Student: The target is a phage protein: MPEQKIVFIQQAPVIRDENGFFQHPDMPDFDEGDGEKCKAWVAEQALEVGMVELEYASDKAVADRYFEAGDPDCSYWEPDRPDGEGWFCLAIHDTDDGPVCWWARRVVTP

The starting nanobody, numbered sequentially along its chain, is: EVQLVESGGGLVQTGDSLRLSCAASGSKSVDDEMAWFRQAPGKQRELVARVNIGGAADYADFAKVRFTISRDTAKQTVYLQMSSLRPEDTAVYYCAVYDFNRKYWGQGTQVTVSS

Predicted complex (target, then binder):
């Protein structure tokens, strides 16, 4: 069967857990030091990737609530989208600086 | 270990342009997610611009028309080109790099815009 080709990641339903975290099932796990792997994957997938941080959310009350509460619950946070059309969520995960959301869109031009 | 060194700040007049530089060294590269933030006296630090993995740039509303973020991998430097500067742009400008688990900050460079 001849037609195997790279399967490009697509938007998936964003099913957030009880703390509001999410990982796209087709996104690789990336840790500290994985910058090169991440850049290679992003290029292979023909994506641009944008990150937004709860700490710098446009709604300051959401950020204040999270950091004052002192627990990992960010379920009430609706992460800001980056500028432009076509963004879909790859992940919402905790970091040492608080939760972040990764957005992606396809780099497509005719 | 990551070191970020901002430069290019100074005193300029309303309407001037200014180019800030951020040199990155250590275990991070300017190909990682890099950002410029600013903090004016008495205000909270705010995002100005970032360049993401994959090369997309994103800007705060106040910066979309007047500022441009770019990078030069050969020089390991990220730039913020600022045009049509106004007194409200007066702030310390910081660059930052993100490693999936935290941000690393430079020490900042002062930009002062006089009328």
């Amino acid at each position: 069967m001849p037609e195997q080709k790279i399967v490009f990641i697509q938007q998936a339903p964003v099913i957030r857990d009880e703390n509001g975290f999410f990982q796209h099932p087709d996104m690789p796990d990336f840790d500290e030091g994985d910058g090169e792997k991440c850049k290679a994957w992003v290029a292979e997938q023909a994506l641009e990737v944008g990150m937004v941080e709860l700490e710098y959310a446009s709604d300051k009350a959401v950020a204040d609530r999270y950091f004052e509460a002192g627990d990992p619950d960010c379920s009430y946070w609706e992460p800001d989208r980056p500028d432009g059309e076509g963004w879909f969520c790859l992940a919402i995960h905790d970091t040492d600086d608080g939760p972040v959301c990764w957005w992606a869109r396809r780099v497509v031009t005719p | 270990e990551v070191q970020l060194v901002e430069s290019g700040g100074g005193l300029v007049q309303t309407g001037d342009s200014l180019r800030l530089s951020c040199a990155a060294s250590g275990s991070k590269s300017v190909d990682d997610e890099m950002a410029w933030f600013r903090q004016a006296p008495g205000k909270q630090r705010e995002l100005v611009a970032r360049v993401n993995i994959g090369g997309a740039a994103d800007y705060a509303d106040f910066a979309k028309v007047r500022f441009t973020i770019s990078r030069d991998t050969a020089k390991q430097t990220v730039y913020l080109q600022m045009s049509s500067l106004r007194p409200e742009d007066t702030a310390v400008y910081y660059c930052a790099v993100y490693d999936f688990n935290r941000k690393y900050w430079g020490q900042g460079t002062q930009v002062t815009v006089s009328s």

Tutor: Every structure and binding outcome here is computed, not measured.

Student: What does the first step, K103V, do?

Tutor: Predicted affinity falls sharply. Lys103 in the binder's CDR3 forms salt bridges with the target's Glu53, Glu55 and Asp97. Valine has no charge to offer this acidic cluster, which may be why no reliable pose emerges.

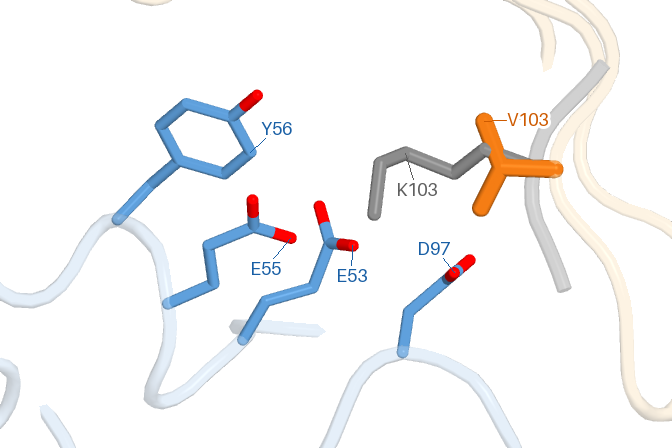
K103V beside target Glu53, Glu55 and Asp97, with the old side chain gray, the new one orange and target residues blue. Throughout, dashed lines are the polar contacts of just the one model drawn; the description keeps to bonds found in a majority of the models.

Student: What about S29D/K103N?

Tutor: It is predicted to bind far worse, with no dependable pose. Binder Ser29 in CDR1 only grazes target Lys39, so losing the lysine's charge at 103 is the likelier cause.

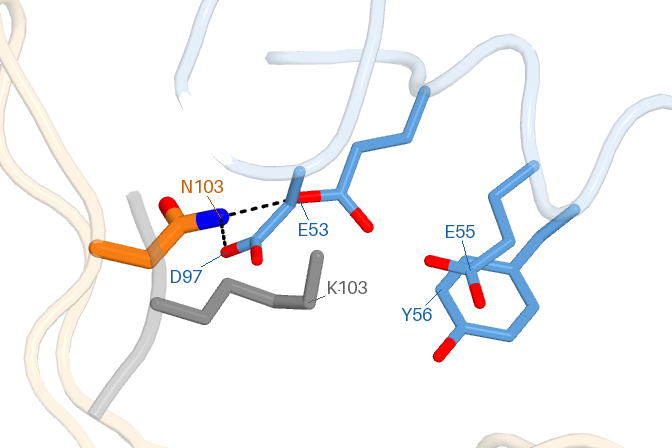
K103N near target Glu53, Glu55 and Asp97.

Student: And R50F/K103V?

Tutor: Binding is much less likely, by the model, and the pose is uncertain. Phenylalanine cannot reproduce the hydrogen bond from CDR2's Arg50 to the target's Met51 backbone, but K103V alone already does comparable damage.

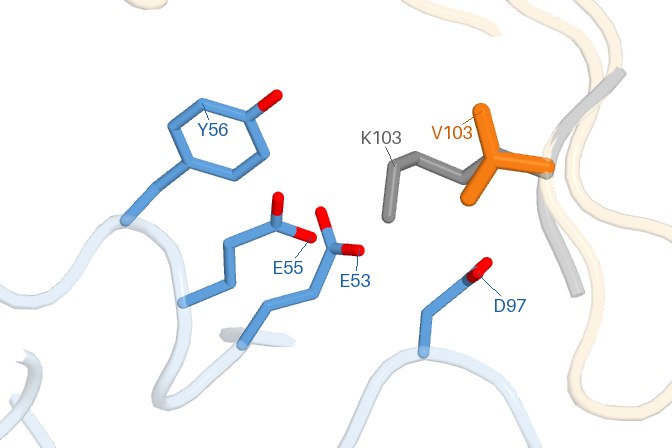
K103V with target Glu53, Glu55, Tyr56 and Asp97.

Student: How does R50P/D58E fare?

Tutor: Predicted affinity drops steeply, leaving no credible pose. Proline removes Arg50's hydrogen bond and may distort the binder's strand, while glutamate keeps a negative charge near target Asp83. Their effects cannot be separated.

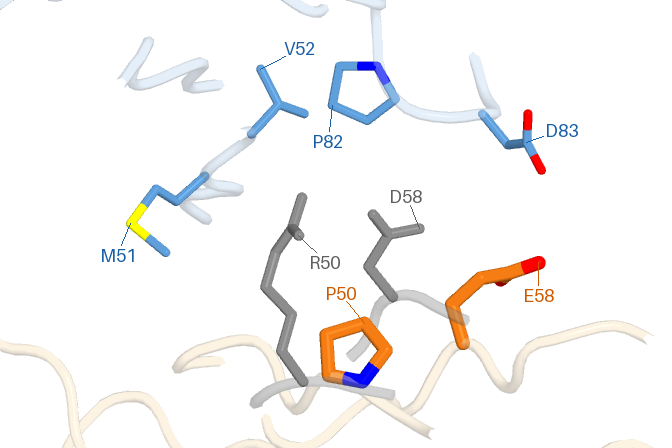
R50P/D58E near target Met51, Val52, Pro82 and Asp83.

Student: What happens with Y98E/F100H in CDR3?

Tutor: It is predicted to bind far worse and finds no clear pose. Binder Tyr98 rests against target Met51 and Trp102, and binder Phe100 against target Phe30, Cys38 and Trp102. More polar replacements probably suit these hydrophobic partners poorly.

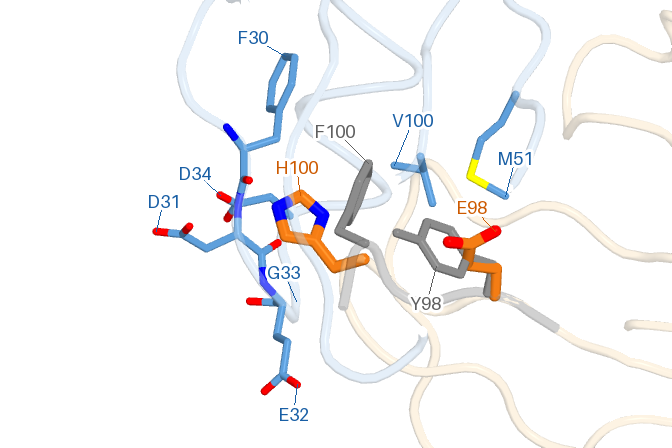
Y98E/F100H near target Phe30, Asp34 and Met51.

Student: And E33D/R50Y?

Tutor: The model makes binding much less likely, with no trustworthy pose. CDR1's Glu33, which brushes target Met51 and Trp102, is shortened, and binder Arg50 is replaced too. Either could be responsible.

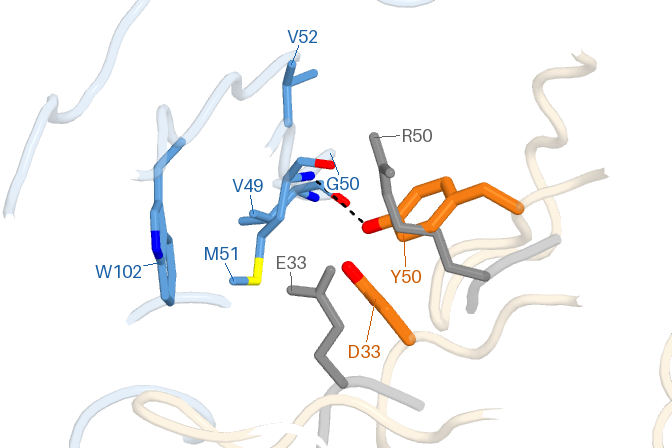
E33D/R50Y beside target Gly50, Met51 and Trp102.

Student: What does F100H do alone?

Tutor: Predicted affinity plunges, and the pose is unresolved. Histidine keeps a ring but puts polar nitrogens against target Phe30, Cys38 and Trp102, suggesting that aromaticity is not enough here.

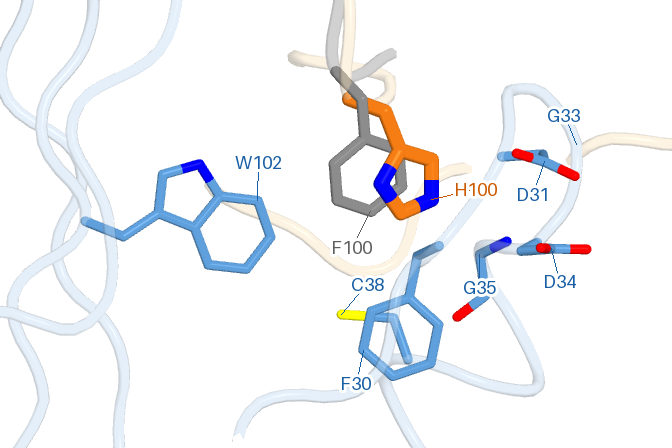
F100H among target Phe30, Cys38 and Trp102.

Student: How about S29E/F100Y?

Tutor: It is predicted to bind much worse, without a convincing pose. Tyrosine's hydroxyl may be too polar or bulky for the same hydrophobic patch, though the new acid near target Lys39 could also contribute.

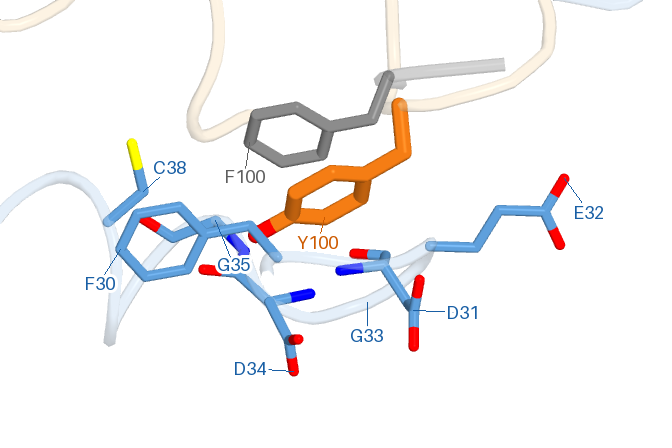
F100Y near target Phe30, Asp34 and Cys38.

Student: What comes of Y59R in CDR2?

Tutor: Predicted affinity rises greatly, making this the best design so far. Neither side chain has a lasting target contact. Elsewhere, binder Asn52 switches its hydrogen bond from the target's Val49 backbone to Glu48, and binder Glu33 settles against target Gly50. Added positive charge may suit this acidic target, but the contacts do not clearly explain the gain.

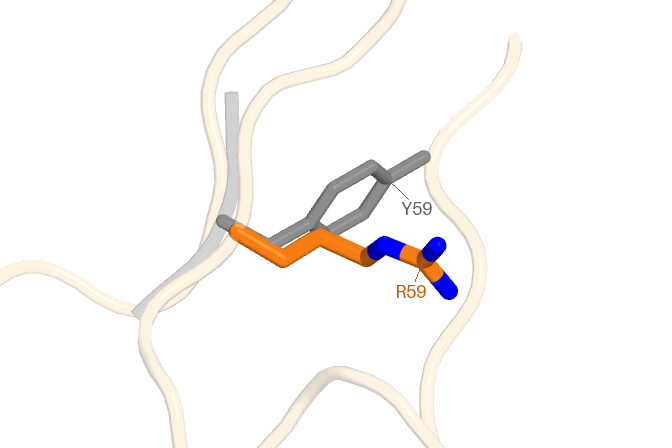
Y59R, with no target residue close enough to draw.

Student: With Arg59 kept, what about E33T/G54N?

Tutor: Binding becomes far less likely, by the model. Binder Asn54 gains a hydrogen bond to target Glu48, which glycine only skimmed, but Thr33 loses the one that Glu33 now makes to the target's Met51 backbone. The pose shifts, and binder Asn52 stops packing along target Glu48, Val49 and Gly50. One new bond apparently cannot make up for that fit.

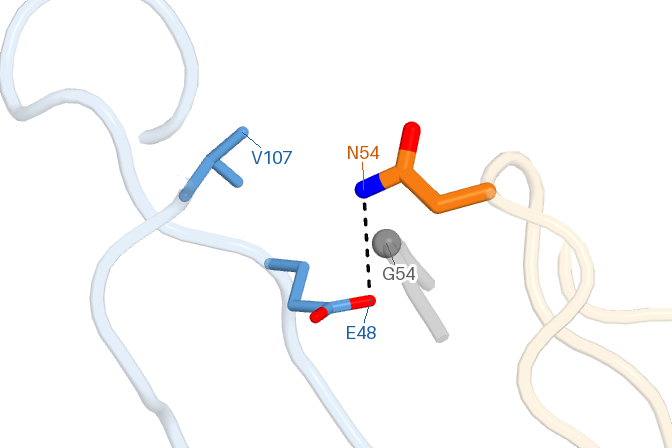
G54N beside target Glu48 and Val107.

Student: And G55A/Y98S?

Tutor: It is predicted to bind worse. Binder Tyr98 by now packs against target Met51 and Glu53 and hydrogen-bonds to the latter, whereas serine hardly reaches either. That is the likelier cause, although binder Asn52 also loses target Glu48. Position 55 only grazes Glu48 either way.

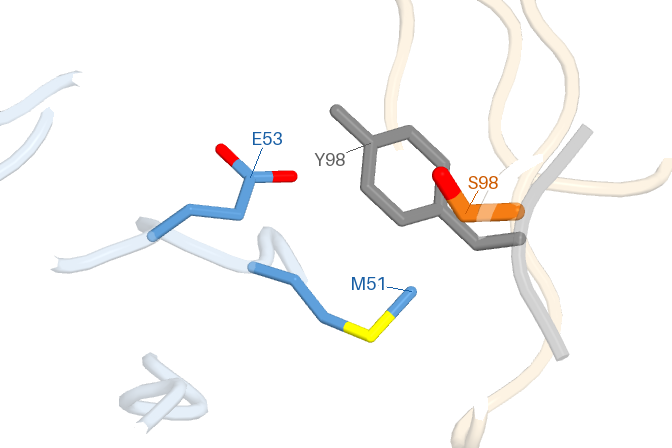
Y98S near target Met51 and Glu53.

Student: What does G54M do?

Tutor: Predicted affinity falls a long way, and no firm pose remains. Binder Gly54 lies just off target Leu47, Glu48 and Val107. Together with the asparagine variant, this suggests that the loop needs glycine's small size or flexibility.

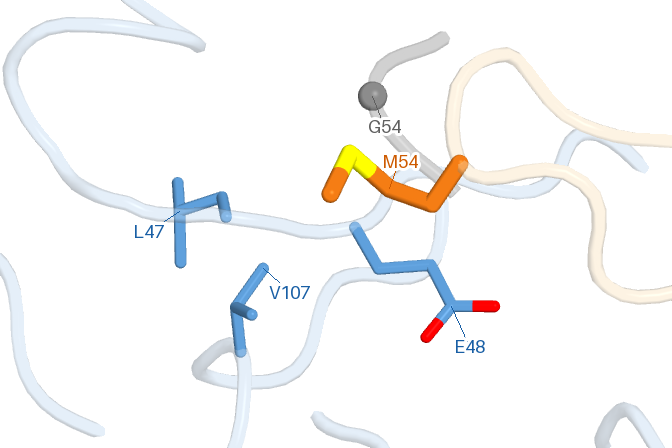
G54M near target Leu47, Glu48 and Val107.

Student: And D99E?

Tutor: It is predicted to bind far worse, with the pose in doubt. CDR3's Asp99 sits near target Glu32, another acid. A longer side chain might increase repulsion or disturb the loop, but the contacts leave this open.

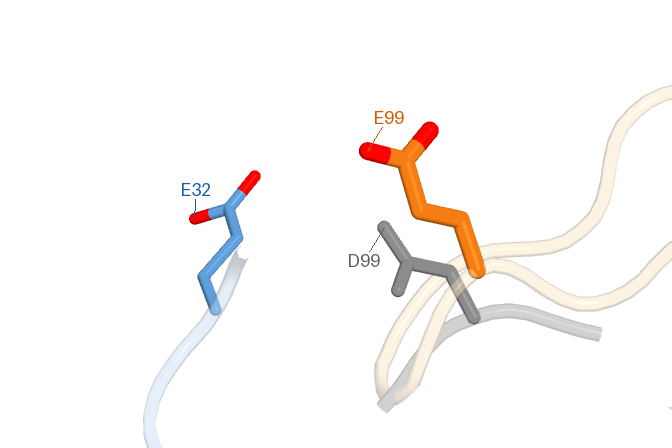
D99E beside target Glu32.

Student: How does E33Q/A56T turn out?

Tutor: The model finds binding much more likely, so this becomes the best design so far. Binder Gln33 keeps the hydrogen bond to the target's Met51 backbone while shedding a negative charge, plausibly helpful on an acidic surface. Thr56, like alanine, only brushes target Glu48. Binder Asp31 gains a salt bridge to target Lys39, and binder Asp58 engages target Pro82 and Asp83, though binder Arg50 loses its bond to Met51. Neither mutation can take sole credit.

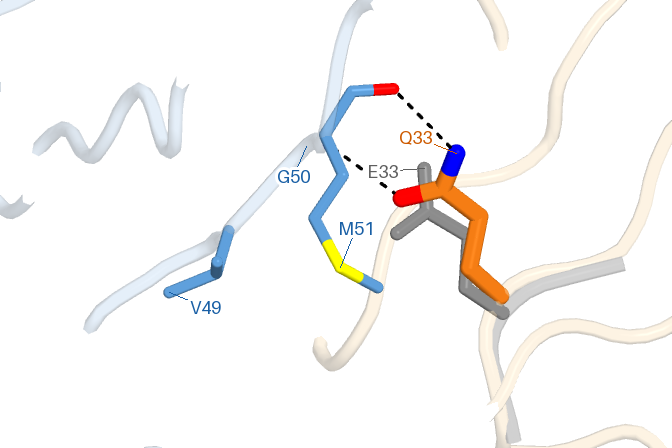
E33Q beside target Val49, Gly50 and Met51.

Student: Building on that, what about I53V?

Tutor: Predicted affinity falls. CDR2's residue 53 keeps its backbone hydrogen bond with target Val49, but the shorter valine no longer packs against Val42 in the target's helix. The salt bridge to target Lys39 also goes. Isoleucine's extra reach seems to matter.

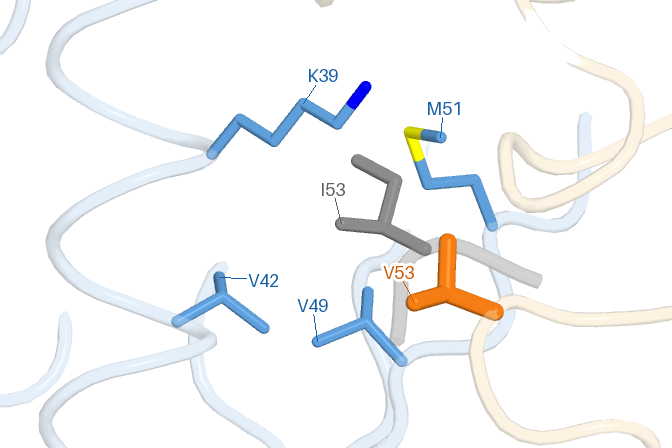
I53V near target Lys39, Val42 and Val49.

Student: And G55R?

Tutor: Predicted affinity is about unchanged, so glycine stays. Arginine forms a salt bridge with target Glu48 but also approaches the positive target Arg105, and binder Asp58 loses its contacts with target Pro82 and Asp83. Gains and losses may cancel.

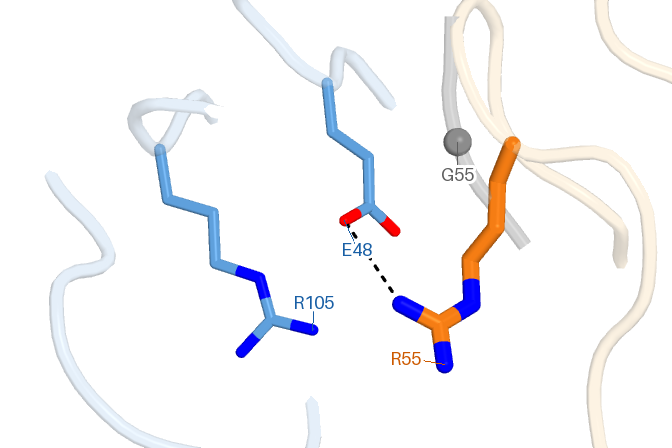
G55R near target Glu48 and Arg105.

Student: What happens with D58E/F100L?

Tutor: It is predicted to bind better and becomes the best design so far. Binder Glu58 keeps aspartate's contacts with target Pro82 and the Asp83 backbone. Leu100 retains target Asp34, Cys38 and Trp102, trading Phe30 and Asp31 for Gly35. Unlike histidine and tyrosine, leucine is wholly nonpolar, which may be what this patch needs, though the gain belongs to the pair.

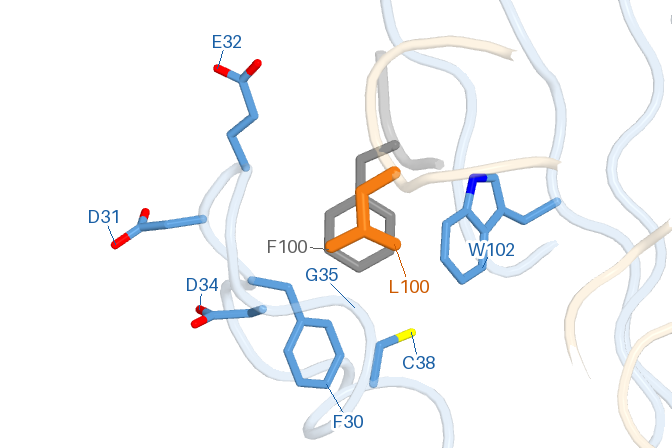
F100L among target Phe30, Asp34, Gly35, Cys38 and Trp102.

Student: From there, what about D99N/R102P?

Tutor: By the model, binding is far less likely, and no pose is secure. Binder Asp99 has little target contact, but binder Arg102 now forms salt bridges with target Glu32 and Asp96. Proline removes these and constrains the backbone, so it is the stronger suspect.

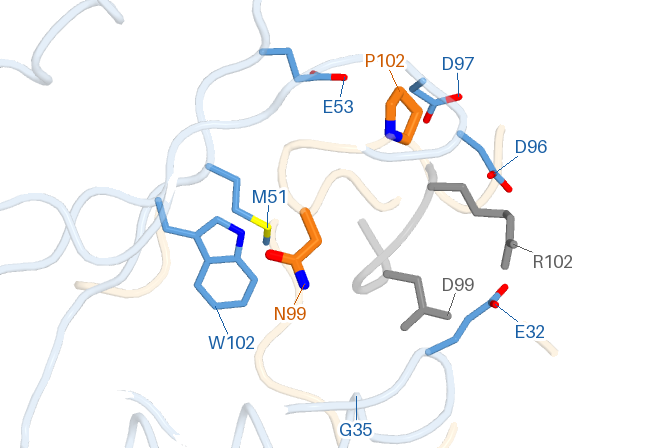
D99N/R102P near target Glu32, Asp96 and Asp97.

Student: Which design is best overall?

Tutor: The one carrying E33Q/A56T/D58E/Y59R/F100L, which is predicted to bind far better than the start, with a confidently modelled interface: EVQLVESGGGLVQTGDSLRLSCAASGSKSVDDQMAWFRQAPGKQRELVARVNIGGTAERADFAKVRFTISRDTAKQTVYLQMSSLRPEDTAVYYCAVYDLNRKYWGQGTQVTVSS

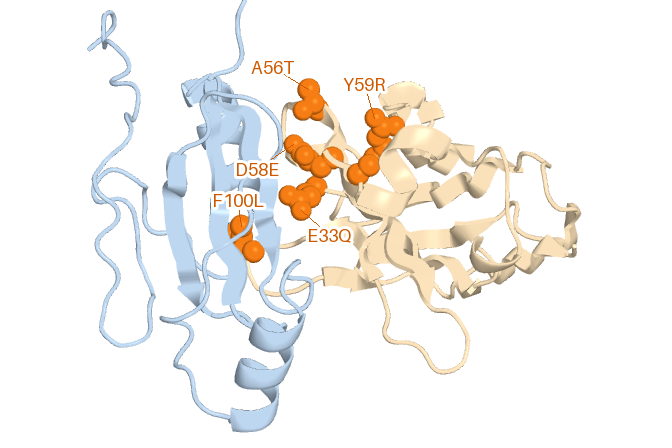
The final complex, with the target pale blue, the binder pale orange and side chains that differ from the start as orange spheres.

Student: So what does this target want from a binder?

Tutor: The predictions favor positive side chains facing its acids: binder Lys103 at target Glu53 and Asp97, and probably Arg102 at target Glu32 and Asp96. Between its hydrophobic residues, they favor a nonpolar side chain at binder position 100 against target Cys38 and Trp102, Tyr98 over target Met51, and Ile53 reaching target Val42.

Along the target strand from Glu48 to Met51, the favored design makes hydrogen bonds through binder Gln33, Asn52, Thr56 and the Ile53 backbone, while binder Asn101 bonds to target Asp96. Arg59 helps in the model despite making no steady contact.

The predictions argue against removing the charge at binder position 103, putting polar rings at 100, shrinking 53 or 98, enlarging Gly54, or lengthening Asp99.